Mutating a minibinder against a Stachybotrys redoxin domain-containing protein

The binder covers a patch of short helical stretches, loops and a little strand on a redoxin domain-containing protein from Stachybotrys. The surface is mostly polar and rich in glutamate and glutamine, with an exposed valine and a few basic residues.

Target sequence: MAFRMPLRRIALARPNVPAVRAFHATPRAFVKVGDELPKIELLEESASNKVNLAEEFQVANGYIIGVPGAFTGTCSSQHLPSYINHPRLKEAGQIFVVAVNDPFVMKAWHAQLDPAEQTGIRFLSDPTAEFVKALDLHWEGGVAIFGGPRSKRFALKIEDGKVAKTHIEPDDTGANVSMAEKVLS

Starting binder, 69 residues: MSDEEKAEELIERFKKANEEMQKRDAAHQKRKRPEQNRLVKLAKKLREAKDKKELLEEFKKALEELEKQ

The two are predicted to dock like this:
């Protein structure tokens, strides 16, 4: 006899149905408001300078800006400049840019975008994509271009150590909801 | 005031110092980074420790150094 289970869940065949019950420890969903940050070290400027954003945001508020890759067109010509040139940037708290690149690439990119380092924006490397994967913000489309997953384009507002607001590009890499005029308004 | 309350008060003072530092130019921020990094690590230890007395003194001293300009 067919083994009776809550056939409703299986018969519905809608794995993305909002968890009316999350008691099955459903797979980690897309990052959402209230989430804590992954306790995963990122690299800044060198292979040995480690930064833990979960720790940084326990003592300051601000934003995490995720990008598909350093030196790419949209990131370099639209997305990051919207923050660098924003009139309210200094009121935004601490701002970290995260990309799936090595820390030497991120350092060079930072110097190109903000050559006098006048903004105080910090550029961090997630070389294994562990940080963005833990947030379910990795972009598999990067495999074909870069040889591995990259980050989606996003901005997260962080308050009191938790995600306060999310701005995740619905097409993964476009430059719209995560632009500074939408995020820092 | 309990040691837990003292710790949170100092951490709030550090958060305020960070807000003020974010308004300074990037050269100032970079110069203060080592002190800030030390305080981030100390803040975590201070919140986690059961016996906070030595950490409270260490944190306060480091925070006073950060606040100098």
């Amino acid at each position: 006899m067919a083994f009776r289970m809550p056939l409703r869940r299986i018969a519905l065949a809608r794995p993305n149905v909002p968890a009316v019950r999350a008691f099955h420890a459903t797979p980690r969903a897309f990052v959402k408001v209230g989430d804590e940050l992954p306790k995963i070290e990122l690299l800044e400027e060198s292979a040995s300078n480690k930064v833990n954003l979960a720790e940084e945001f326990q003592v300051a508020n601000g934003y995490i800006i995720g990008v598909p890759g350093a030196f790419t067109g949209t990131c370099s010509s639209q997305h990051l400049p919207s923050y660098i040139n924003h009139p309210r940037l200094k009121e935004a708290g601490q701002i970290f840019v995260v990309a799936v690149n090595d820390p030497f690439v991120m350092k060079a990119w930072h110097a190109q975008l903000d050559p006098a380092e006048q903004t105080g924006i910090r550029f961090l490397s997630d070389p294994t994509a562990e940080f963005v994967k833990a947030l379910d913000l990795h972009w598999e489309g990067g495999v074909a271009i870069f040889g591995g997953p990259r980050s989606k384009r996003f901005a997260l507002k962080i308050e009191d150590g938790k995600v306060a607001k999310t701005h995740i590009e619905p097409d993964d890499t476009g430059a719209n909801v995560s632009m500074a005029e939408k995020v820092l308004s | 005031m309990s040691d837990e309350e003292k710790a949170e008060e100092l951490i709030e003072r550090f958060k305020k110092a960070n807000e003020e530092m974010q308004k300074r130019d990037a050269a100032h921020q970079k110069r203060k980074r080592p002190e800030q990094n030390r305080l981030v690590k100390l803040a975590k230890k201070l919140r986690e420790a059961k016996d906070k007395k030595e950490l409270l003194e260490e944190f306060k001293k480091a925070l006073e150094e950060l606040e100098k300009q």

Computation, not experiment, underlies every structure and every effect on binding described here.

The first mutant, F14R, replaces a phenylalanine in the binder's first helix that rests against target Val59. Predicted binding drops sharply. No reliable bound arrangement emerges, so the arginine's contacts are unknown. A charged side chain is probably a poor substitute for a nonpolar ring over the valine.

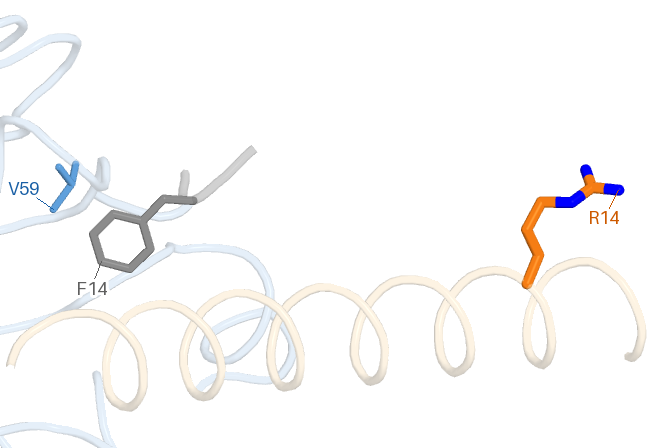
F14R laid onto the earlier design's pose beside target Val59, with the old side chain in gray, the new one in orange and the target in blue. Only one of the repeated predictions is pictured each time, with dashes for its possible hydrogen bonds; some don't hold up in repeat predictions, and the text doesn't count them.

K15G removes the neighboring binder lysine, which also lies against target Val59 and forms a salt bridge with target Asp160. This mutant is a weaker predicted binder than the running best, still the starting design. Gly15 only grazes Val59, and hydrogen bonds vanish between binder Asn18 and the Val59 backbone and between binder Arg47 and target Gln58. The lost side-chain contacts may be compounded by glycine loosening the helix.

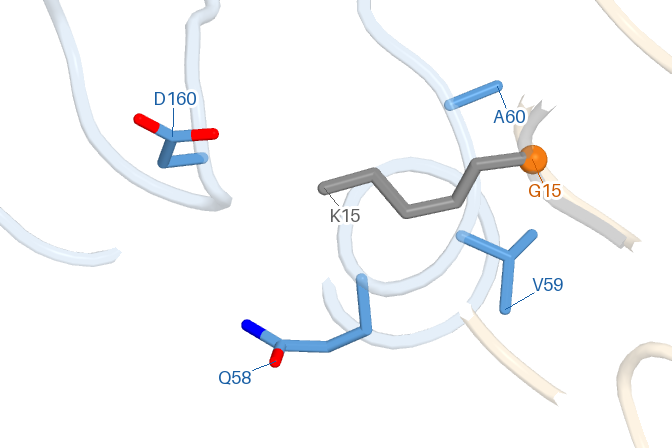
K15G with target Gln58, Val59, Ala60 and Asp160.

R24H changes a residue in the loop between the binder's first and second helices, where the arginine just brushes target Lys90. With it introduced, the computed affinity falls. His24 brushes Lys90 in much the same way, so the contacts do not explain the loss.

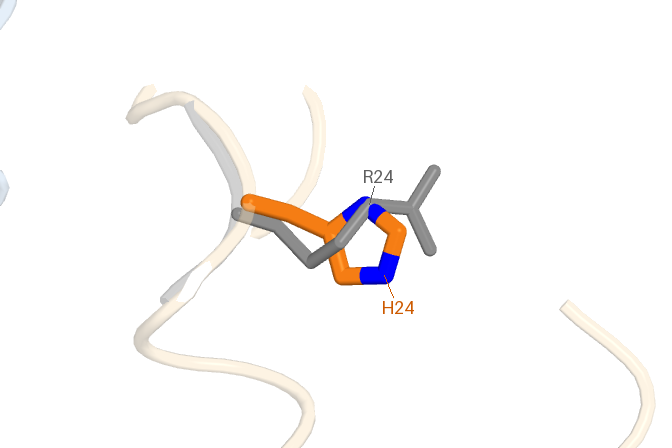
R24H, with no target residue near enough to be drawn.

R33E reverses a charge in the binder's second helix, where Arg33 lies against the similarly charged target Arg122. The mutation is expected to leave the binder holding the target far less tightly. The complex can no longer be placed with confidence. Although glutamate looks like a natural partner for Arg122, the wider surface is acidic, including target Glu44, and may repel it.

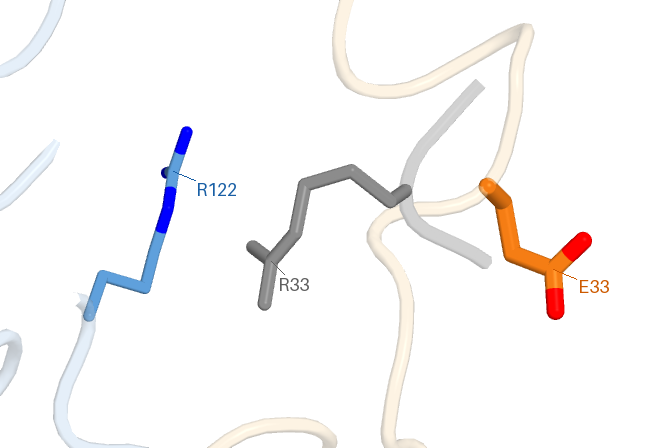
R33E with target Arg122.

V40F enlarges a second-helix valine that sits against target Glu55 and Glu56. This mutant is predicted to bind much less avidly than the running best. It has no dependable bound structure. A plausible reading is that the helix lies too close to the target here to admit a phenyl ring.

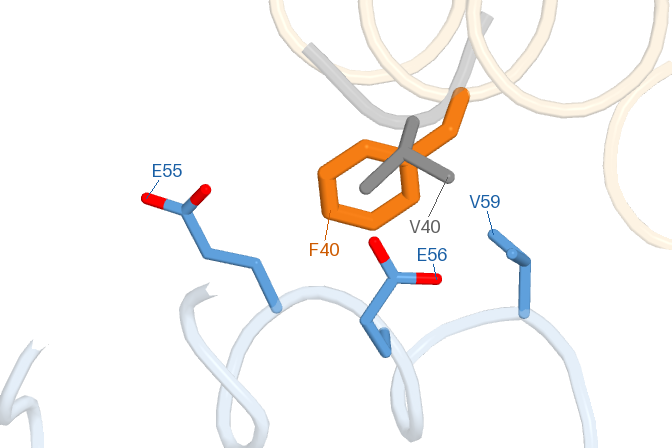
V40F with target Glu55, Glu56 and Val59.

Q22A shortens a first-helix glutamine that contacts target Gly93 and Gln94. Modelled binding rises, and the mutant becomes the running best. Ala22 keeps the contact with Gly93 and gives up Gln94, while binder Ala26 now reaches target Thr119. A small, helix-friendly residue may let this end of the binder settle closer to the target's loops.

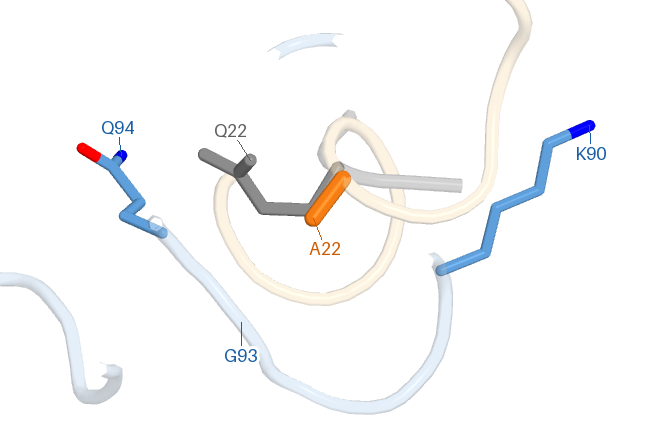
Q22A with target Lys90, Gly93 and Gln94.

On that background, Q36H replaces a second-helix glutamine that only skims target Gln94 and Arg122. The result is a stronger predicted binder than the running best, and the mutation is kept. His36 forms a hydrogen bond to target Glu56, though binder Ala26 loses its contact with Thr119. The gain likely comes from giving a nearly idle position a donor that reaches a carboxylate.

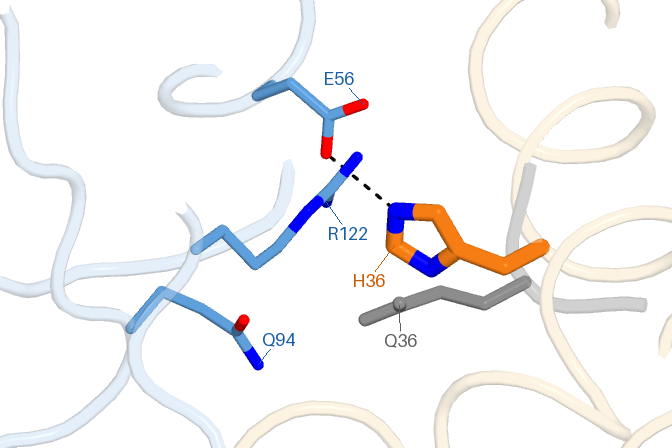
Q36H with target Glu56, Gln94 and Arg122.

N18D alters a first-helix asparagine that hydrogen-bonds to the backbone of target Val59 and, through its own backbone, to target Gln94. With this change, the computed affinity falls steeply. Asp18 bonds to Gln94 but not to Val59, and binder Ala22 leaves target Gly93. Aspartate has asparagine's shape but cannot donate a hydrogen bond to a backbone carbonyl, which probably accounts for much of the loss.

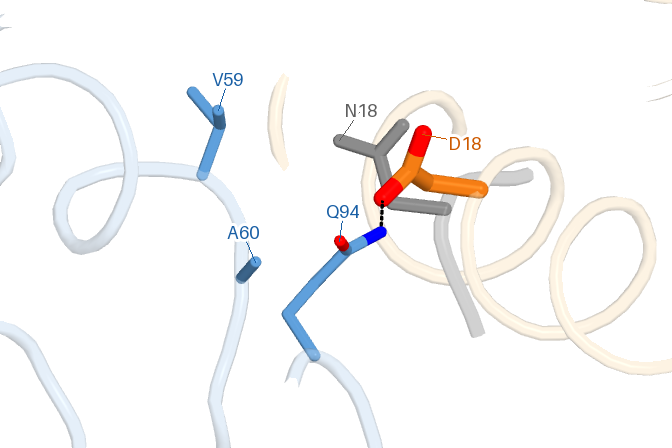
N18D with target Val59, Ala60 and Gln94.

R13E/H36N/R47K changes binder Arg13, which has no lasting target contact from the first helix, along with His36 and Arg47 in the second, which hydrogen-bond to target Glu56 and Gln58 respectively. The combination is expected to leave binding far weaker. Glu13 remains out of contact and Lys47 keeps the bond to Gln58, but Asn36 scarcely reaches Glu56. New contacts of binder Asn18 with target Ala60 and binder Ala26 with target Gln118 do not compensate. The lost histidine bond is one suspect and added negative charge near an acidic surface is another, but this mutant cannot separate them.

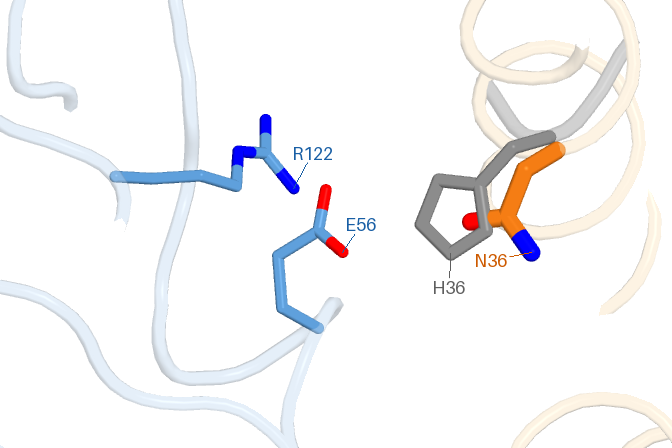
H36N with target Glu56 and Arg122.

E8K/A26G/K30R changes binder Glu8, off the interface in the first helix, and two residues early in the second. There Ala26 rests on target Glu117, and Lys30 forms salt bridges with target Glu45 and Glu117. The mutant is predicted to bind more avidly than the running best, and all three mutations carry forward.

Gly26 now makes backbone-to-backbone hydrogen bonds with target Glu117 and Gln118, and binder Ala27 bonds likewise with Glu117. Arg30 keeps the salt bridges and also lies against Glu117, while Lys8 stays clear of the target. Elsewhere, binder Asn18 gains contact with target Ala60, binder Arg47 trades its hydrogen bond to target Gln58 for simple packing, and binder Lys15 and Lys41 lose their salt bridges to target Asp160 and Glu55. Removing the alanine methyl may let the backbones meet, but no one mutation can be credited.

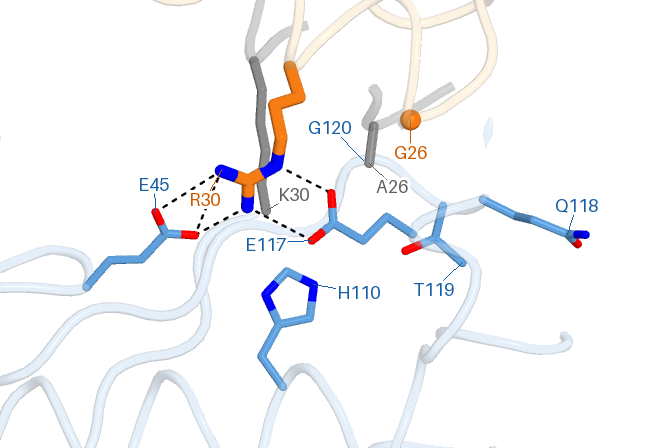
A26G/K30R with target Glu45, His110 and the loop from Glu117 to Gly120.

N18W/D25A/R33W replaces binder Asn18, which bonds to the target Val59 backbone and touches Ala60, and loop residue Asp25, which grazes target Lys90 and Gln118. It also replaces Arg33, now salt-bridged to target Glu44 while still lying against Arg122. Predicted binding drops a long way. Trp18 merely brushes target Gln94, Trp33 finds no steady partner, and Ala25 stays marginal. Binder Ala22 leaves target Gly93, and the backbone bonds from binder Arg24 and Ala27 to target Lys90 and Glu117 disappear. The bulky rings seem to forfeit specific polar contacts without gaining packing, consistent with the earlier single mutants at both positions.

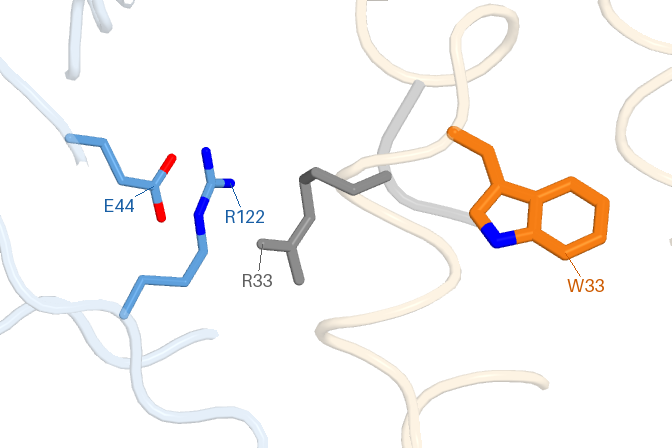
R33W with target Glu44 and Arg122.

K15L/G26Q/R33Y changes the binder lysine resting on target Val59, the glycine paired with the target backbone at Glu117 and Gln118, and the arginine contacting target Glu44 and Arg122. This mutant is a far weaker predicted binder than the running best. It yields no trustworthy bound arrangement from which to read contacts. Crowding at position 26 and loss of the charge at 33 are both plausible causes, and the leucine cannot be judged separately.

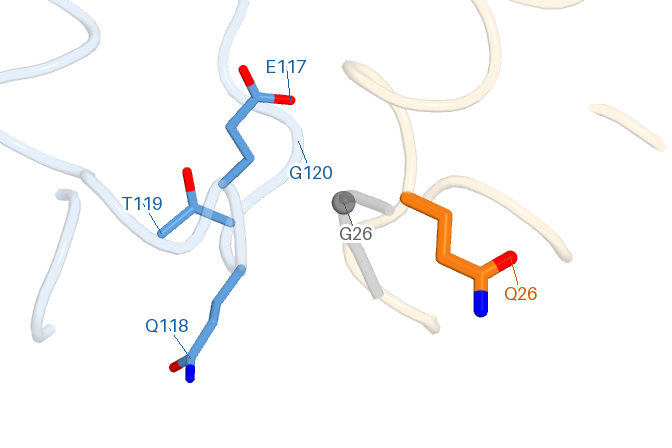
G26Q laid onto the earlier design's pose, with target Glu117, Gln118, Thr119 and Gly120.

G26K/R30K/K44R alters the same binder glycine, together with Arg30, which bridges to target Glu45 and Glu117, and second-helix Lys44, which lies against and pairs with target Glu55. With these introduced, the computed affinity falls heavily. Lys26 hydrogen-bonds to target His110 and touches Glu117, but the backbone pairing at binder positions 26 and 27 is gone. Lys30 bridges only to Glu45, Arg44 preserves the Glu55 contacts, and the backbone bond to target Lys90 shifts from binder Arg24 to Lys23. The new contacts apparently cannot replace a close fit around Glu117, though the blame may be shared.

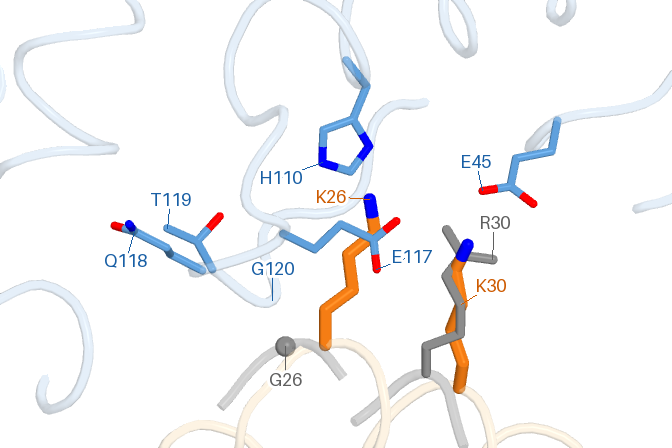
G26K/R30K with target Glu45, His110 and the loop from Glu117 to Gly120.

F14Y/K15N/A22G changes the binder's first helix, where Phe14 and Lys15 cover target Val59 and Ala22 meets target Gly93. These mutations are expected to leave the binder attached much less tightly. No well-defined complex results. An added hydroxyl and a shorter polar neighbor could spoil the cover over the valine, and both asparagine and glycine tend to weaken helices.

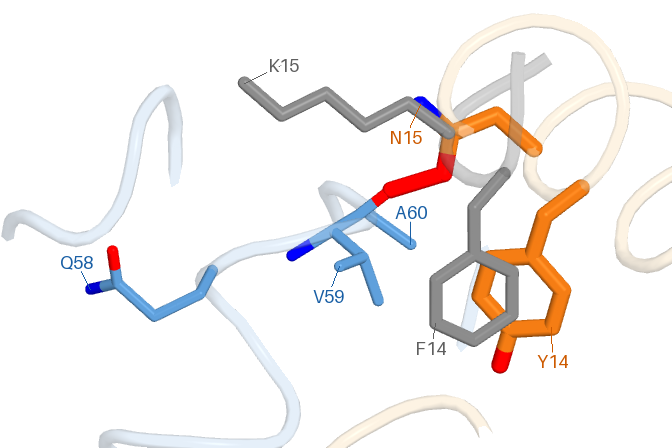
F14Y/K15N with target Gln58, Val59 and Ala60.

Q29H replaces a second-helix glutamine in glancing contact with target Gly120. This mutant is predicted to bind far less avidly than the running best. His29 makes no persistent target contact, and so small a change in contacts does not explain so large a loss.

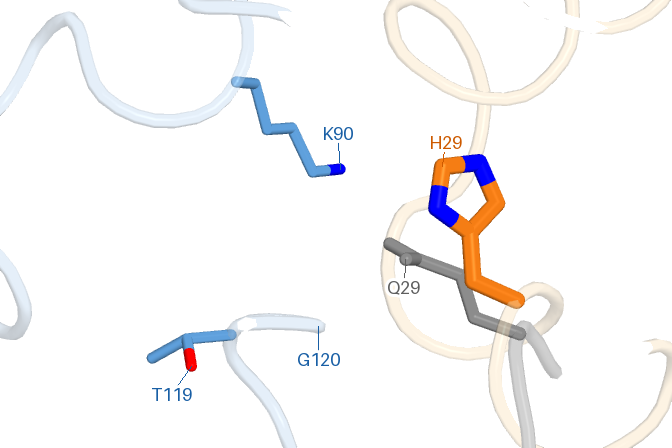
Q29H with target Lys90, Thr119 and Gly120.

The best design overall is E8K/Q22A/A26G/K30R/Q36H. Its interface is modelled with confidence, and its predicted binding is far better than that of the starting design.

Final sequence: MSDEEKAKELIERFKKANEEMAKRDGAHQRRKRPEHNRLVKLAKKLREAKDKKELLEEFKKALEELEKQ

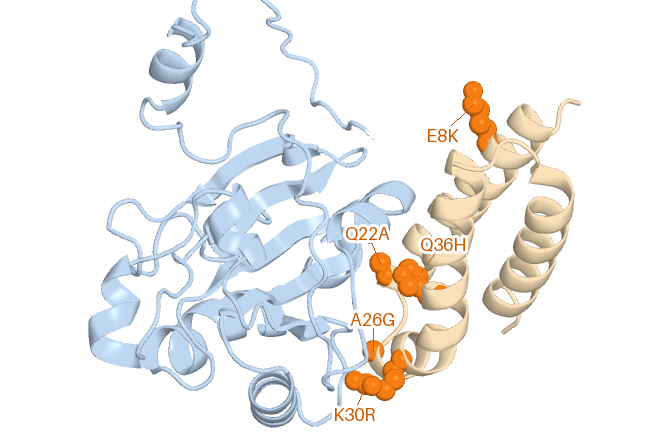
The whole final complex, with the target in pale blue, the binder in pale orange and the side chains that differ from the start as orange spheres.

The predictions favor a binder whose first helix covers target Val59 with a nonpolar ring at position 14 and a long lysine at 15, while an amide at 18 bonds to that valine's backbone. They favor small residues where the binder meets the target's loops: alanine at 22 against Gly93, and glycine at 26, where the backbone pairs with Glu117 and Gln118. Along the second helix, they favor basic or hydrogen-donating side chains facing the target's glutamates, with Arg30 at Glu45 and Glu117, Arg33 at Glu44, His36 at Glu56 and Lys44 at Glu55, plus a compact valine at 40. The evidence for positions 26, 30 and 44 comes only from contacts and combined mutations.

The predictions argue against arginine at binder position 14, glycine at 15, acids at 18 or 33 and a large ring at 40. Less directly, they disfavor aromatics at 18 or 33 and long side chains at 26. They also favor keeping Arg24 and Gln29 over histidine, even though those side chains make little contact with the target.